Mutating a nanobody against a VapC toxin

A tryptophan on one helix of the target, with a phenylalanine and several acidic side chains nearby, marks the site where this nanobody is modelled to sit. The target is a bacterial PIN domain ribonuclease of the VapC toxin family. Every structure and every change in binding described here is computed, and none is measured.

Target sequence: MTENTFVDTNIFVYFRDSADESKQTIASECLSKLWENKTGYISTQVLNEYFVTVTKKIRIPLSTSDAWSDIEELEKWNPVNMNFDLLKTAYQAISTYSLSWWDALIIAAANVCGCKSILSEDFSTEKDYFGIKVINPFVS

Starting nanobody: QVQLQESGGGLVQAGGSLRLSCAASGNILVLLERGWYRQAPGKEREFVAAIEYSGSAEYADSVKGRFTISRDNAKNTVYLQMNSLKPEDTAVYYCASGGGEYWGQGTQVTVSS

The two are predicted to dock like this:
Amino acid sequence: MTENTFVDTNIFVYFRDSADESKQTIASECLSKLWENKTGYISTQVLNEYFVTVTKKIRIPLSTSDAWSDIEELEKWNPVNMNFDLLKTAYQAISTYSLSWWDALIIAAANVCGCKSILSEDFSTEKDYFGIKVINPFVS
Amino acid sequence: QVQLQESGGGLVQAGGSLRLSCAASGNILVLLERGWYRQAPGKEREFVAAIEYSGSAEYADSVKGRFTISRDNAKNTVYLQMNSLKPEDTAVYYCASGGGEYWGQGTQVTVSS
Repeated sequence: MTENTFVDTNIFVYFRDSADESKQTIASECLSKLWENKTGYISTQVLNEYFVTVTKKIRIPLSTSDAWSDIEELEKWNPVNMNFDLLKTAYQAISTYSLSWWDALIIAAANVCGCKSILSEDFSTEKDYFGIKVINPFVS
Repeated sequence: QVQLQESGGGLVQAGGSLRLSCAASGNILVLLERGWYRQAPGKEREFVAAIEYSGSAEYADSVKGRFTISRDNAKNTVYLQMNSLKPEDTAVYYCASGGGEYWGQGTQVTVSS
């Protein structure tokens, strides 16, 4: 992935969750390319969701110290802060598309970062939002 | 707490083999990629080999065909199989992650002629 790509929480969770080795491998390939190319983007919402999910919800939870070490590493991606301007952009997105509020916030963050695509398994059914393409790496 | 621990270095005759191991505990970056670098006395540290979580590997030209990198993801351990060793392979070998952001202490490999 050589273009600027916003990464949804589930990609990181699949890499850390040993429950599905196939998705874990696919997630690892996506993350390696984004790290290598320095084209990966996230938000503080992604980090918050990640921490809760990997410490509380996956089959073999991470310790809080291990999850925090991951967050410290991901800080190097310069996460977009969730602020009122992002809320305004998300509100404009739900005025145009059939989006959940949480998905609209992802669109807003991806837009602020100048991302051309969003990498996610569980995103909305539309494939393009304001010219931002949604890619599910787990389907062909 | 990133920790990288090398083992398996030693003294070997030219033409011989050694297997290095790098056991790791660490964060998302350490898990994604691990590699080997080496430094001979008085020389700059140089890339040897790297492997991604998926098993995709890359090698320096000087070691292609002689060295094989592999990983055991269940143990979070990366291996470097070094065959057909030459005196010029003598160096301290370092396990590293993130293109050199995290380093182990190193293990000495000495190849006698």

Residues are numbered sequentially along each chain, not by an antibody scheme. Each design is made from the running best, which at first is the starting nanobody.

Binder L29, in CDR1, rests against target W35 and E73. Does L29F make a better or a worse binder? A far worse one, by prediction. No reliable pose emerges, so there are no new contacts to read. The rigid ring may not fit where leucine does while the rest of the binder is unchanged.

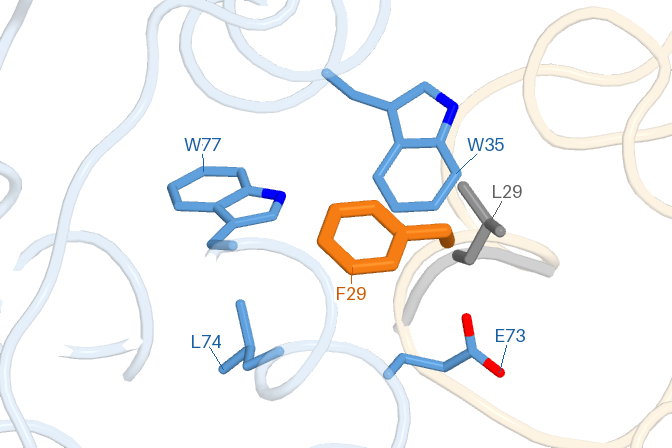
L29F beside target W35, E73, L74 and W77, with the old side chain in gray, the new one in orange and target residues in blue. Only one of the repeated predictions is pictured each time, with dashes for its possible hydrogen bonds; only those that persist from model to model count as bonds in the text.

Binder Y53, in CDR2, lies against target F15, Q24 and S28 and hydrogen bonds to Q24. Is the Y53W design worse at binding than the running best? No, it is predicted to be better, and Y53W is carried forward. Tryptophan touches the same residues without the hydrogen bond. Its broader ring probably covers this patch well enough to outweigh that loss.

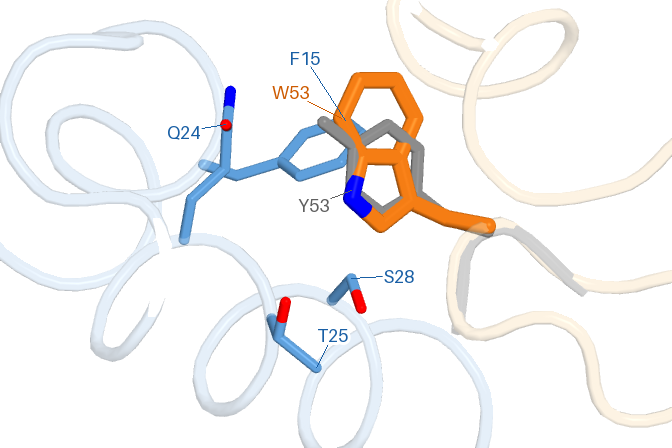
Y53W with target F15, Q24, T25 and S28.

In the binder, G26 grazes target R16, L32 nestles among target F15, S28, L31 and W35, and S54 meets target E29. Is the combined effect of G26L, L32F and S54I on affinity enhancing, neutral or detrimental? Strongly detrimental, in the prediction. The nanobody cannot be placed with confidence. All three mutations add bulk, so crowding is plausible, but this design alone cannot assign the blame.

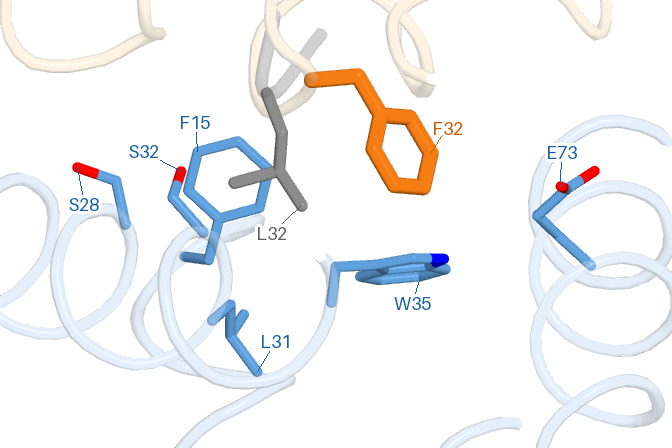
L32F, overlaid on the earlier design's pose, with target F15, S28, L31, S32, W35 and E73.

With W53 in place, binder L29 still contacts target W35 and E73. Could L29F weaken the interaction in this background? Yes, it is expected to weaken it greatly. The ring reaches target L74 and W77 as well as W35 and E73, but binder I28 loses its packing against W35 and E73, and binder S54 leaves target E29. The larger side chain seems to win its contacts at the expense of others.

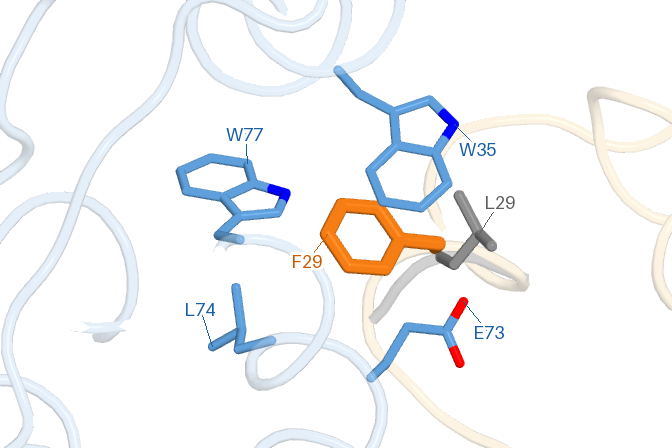
L29F with target W35, E73, L74 and W77.

Binder V30, in CDR1, makes no consistent contact with the target. After V30A, how well does the nanobody bind? Less well than before, according to the prediction. Alanine makes no steady contact either, and binder I28 stops packing against target E73. The branched valine may help shape the loop that presents its neighbors.

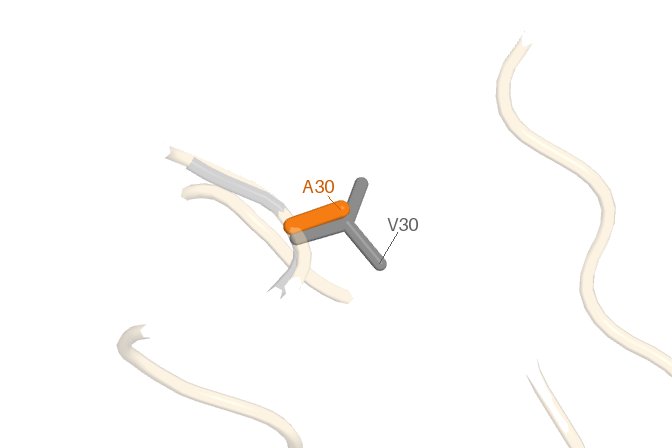
V30A, with no target residue near enough to draw.

Binder G98, in CDR3, also has no lasting contact with the target. Does G98L make this a better binder? No, it is predicted to make a much worse one. No dependable pose is found, so contacts do not explain the result. Glycine fits tight spaces and unusual backbone angles, and leucine may be unable to do so here.

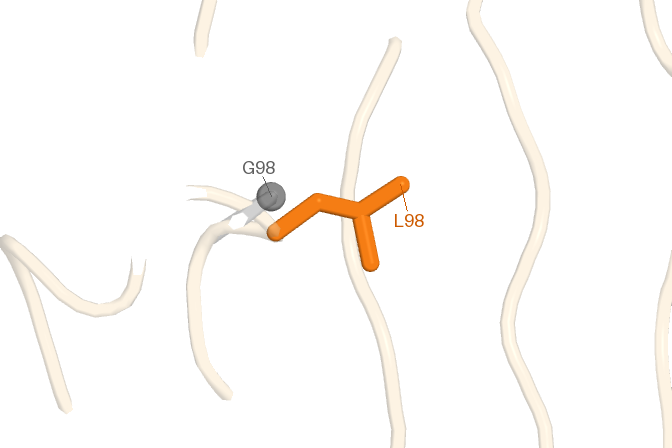
G98L, overlaid on the earlier design's pose, with no target residue near enough to draw.

Binder N27, in CDR1, hydrogen bonds to target S69 and E73 and also touches D70. Would you expect N27R to give a better or a worse binder? The computed answer is a far worse one. Arginine still touches S69 and E73, but loses both hydrogen bonds and forms no salt bridge. The backbones of binder I28 and L29 now bond to E73, and I28 reaches target L74. However, I28 loses its packing against W35 and E73, and binder L32 also comes off W35. A positive charge near acidic residues apparently cannot make up for this disturbance.

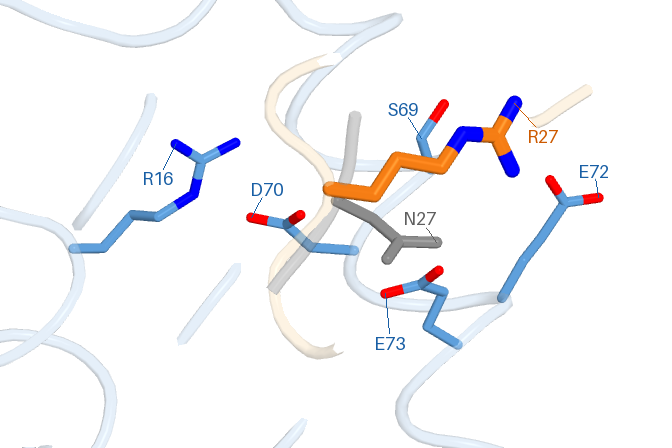
N27R with target R16, S69, D70, E72 and E73.

The binder's own L31, in CDR1, leans on target F15 and R16. Is the L31N design worse at binding than the running best? Yes, it is predicted to be far worse. Its position on the target is uncertain. Asparagine is close to leucine in size but polar, and probably a poor partner for the F15 ring and the hydrocarbon stem of R16.

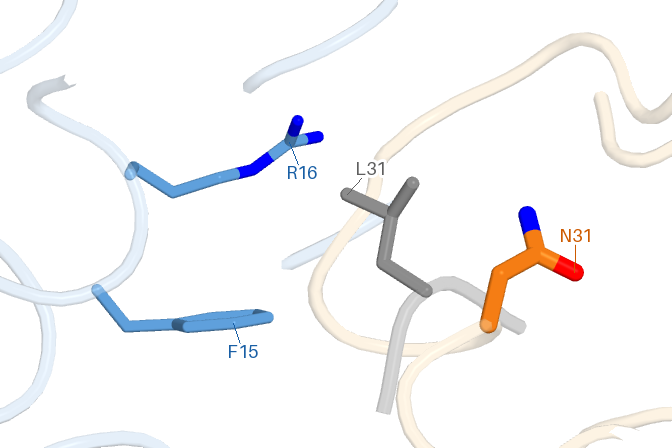
L31N, overlaid on the earlier design's pose, with target F15 and R16.

Binder Y102, in CDR3, lies against target E73 and hydrogen bonds to it. How would you classify the effect of Y102M on affinity: enhancing, neutral or detrimental? Detrimental, as modelled. Methionine only brushes E73. The likely cost is the loss of both the ring's packing and the hydroxyl that can donate a hydrogen bond to a carboxylate.

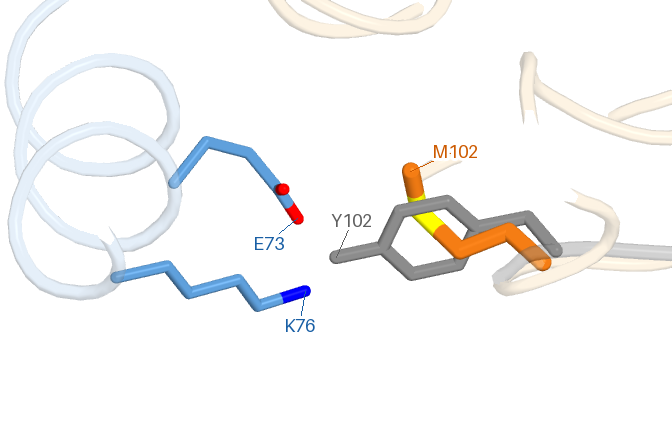
Y102M with target E73 and K76.

The running best still has N27, touching target D70 and hydrogen bonded to S69 and E73. Could N27H weaken the interaction? Yes, predicted binding falls sharply. The design has no trustworthy pose. Histidine can form hydrogen bonds, but like arginine it is larger than asparagine, which suggests that this spot suits the reach and geometry of a small amide.

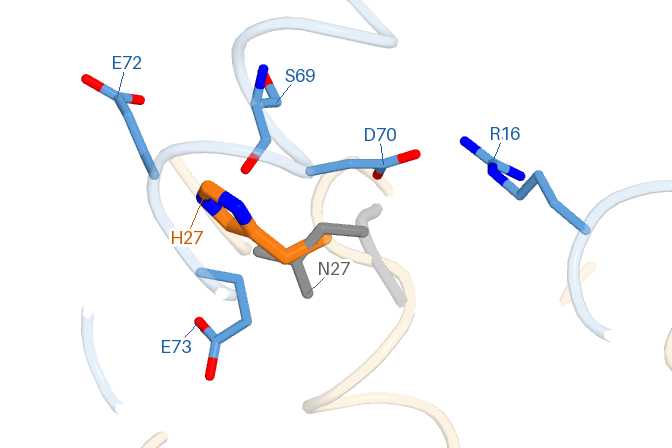
N27H with target R16, S69, D70, E72 and E73.

Binder S54, in CDR2, sits against target E29. How well does the nanobody bind after S54A? About as well as before, by prediction, and the running best keeps its serine. Alanine makes the same contact with E29, so the hydroxyl appears to contribute little.

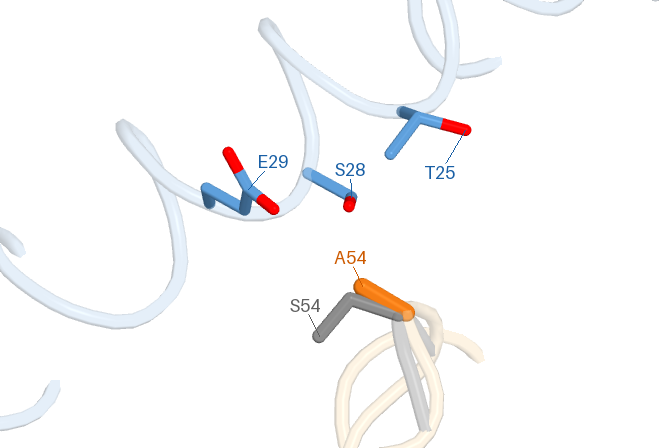
S54A with target T25, S28 and E29.

Binder Y102 offers target E73 both packing and a hydrogen bond. Does Y102T make a better binder? No, the prediction is a far worse one. No convincing pose results. Threonine keeps a hydroxyl but holds it much nearer the backbone. Taken with the methionine result, this suggests that the pose relies on a long aromatic side chain with a polar tip.

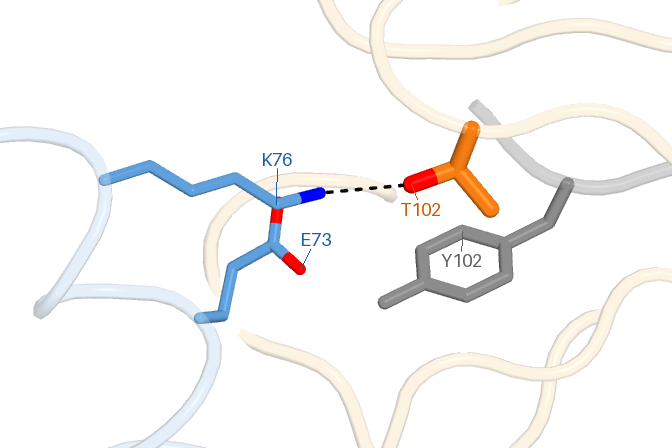
Y102T with target E73 and K76.

Binder L32, in CDR1, occupies the patch formed by target F15, S28, L31 and W35. Does L32G turn the nanobody into a better or a worse binder? A much worse one, as computed. The complex has no well-defined pose. Removing the side chain probably leaves this largely hydrophobic patch uncovered and may also loosen the loop.

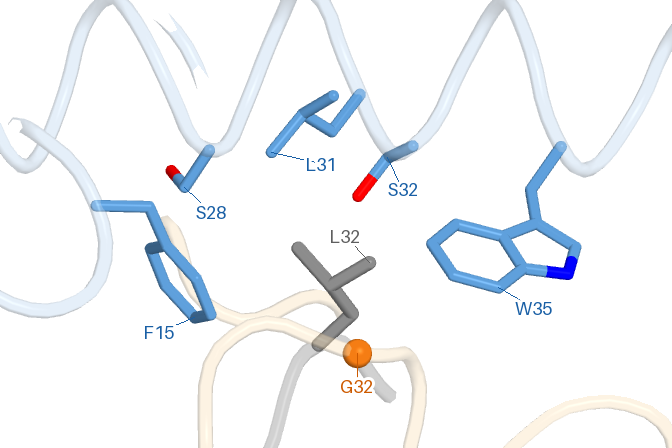
L32G, overlaid on the earlier design's pose, with target F15, S28, L31, S32 and W35.

The mutation L32F, on its own, replaces that same leucine among target F15, S28, L31 and W35. Is this design worse at binding than the running best? Yes, by a wide predicted margin. Again the binder cannot be placed reliably. Since both glycine and phenylalanine fare badly, the fit seems to depend on leucine's size and shape. This mutation could also account for the earlier result with G26L and S54I, although their own effects remain unknown.

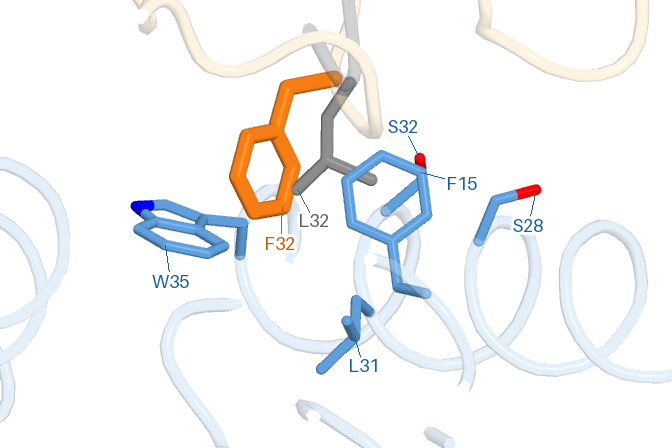
L32F, overlaid on the earlier design's pose, with target F15, S28, L31, S32 and W35.

Binder L29 touches target W35 and E73, while binder E33 in CDR1 and G99 in CDR3 have no steady partners on the target. Are L29F, E33I and G99D together enhancing, neutral or detrimental for affinity? Strongly enhancing, in the prediction, and this design becomes the running best.

The pose shifts. Binder F29 lies against target W35, E73 and K76, and the backbones of binder N27, I28 and F29 all hydrogen bond to E73. N27 gives up its earlier side-chain bond to E73 and its packing against S69 and E73, and now touches target R16. Binder D99 meets target E36 and forms a salt bridge with K38, while binder I33 has no steady contact. The salt bridge may favor a pose with room for phenylalanine, and isoleucine may influence the loop indirectly. No single mutation can take the credit, especially as L29F alone is predicted to be harmful.

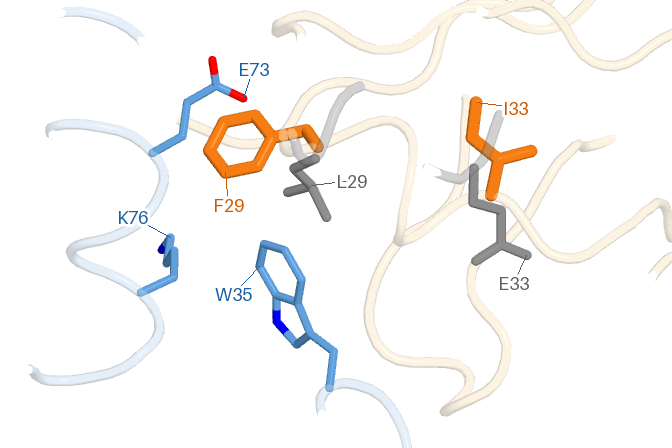
L29F and E33I with target W35, E73 and K76.

The best design overall carries L29F, E33I, Y53W and G99D. It has a confidently modelled interface and is predicted to bind far better than the starting nanobody.

Final sequence: QVQLQESGGGLVQAGGSLRLSCAASGNIFVLLIRGWYRQAPGKEREFVAAIEWSGSAEYADSVKGRFTISRDNAKNTVYLQMNSLKPEDTAVYYCASGDGEYWGQGTQVTVSS

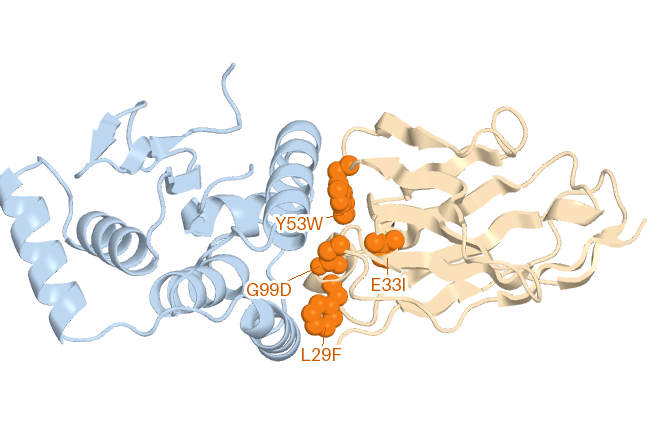
The whole final complex, with the target in pale blue, the binder in pale orange and the side chains that differ from the start as orange spheres.

The predictions favor a binder whose CDR1 covers target F15 and W35 with hydrophobic side chains and offers hydrogen bonds to target E73. In the final pose, binder I28 and F29 do both, V30 touches F15, and L32 touches W35. Binder L31 takes over the patch of target F15, S28, L31 and W35. In CDR2, tryptophan is favored over tyrosine at position 53, and it ends up against target S28 and E29.

Around this core, the favored design pairs opposite charges: binder R34 with target E29 and E36, binder E52 with target K33, and binder D99 and E101 with target K38. None of these pairs is tested in isolation.

In the earlier pose, the predictions favor keeping binder N27, V30, L31, L32, G98 and Y102, while position 54 accepts serine or alanine. They argue against larger residues at 27 and 98, alanine at 30, a polar amide at 31, glycine or phenylalanine at 32, and loss of the tyrosine at 102. These preferences may not all survive the shift in pose, just as phenylalanine at 29 is disfavored alone yet belongs to the best design alongside I33 and D99.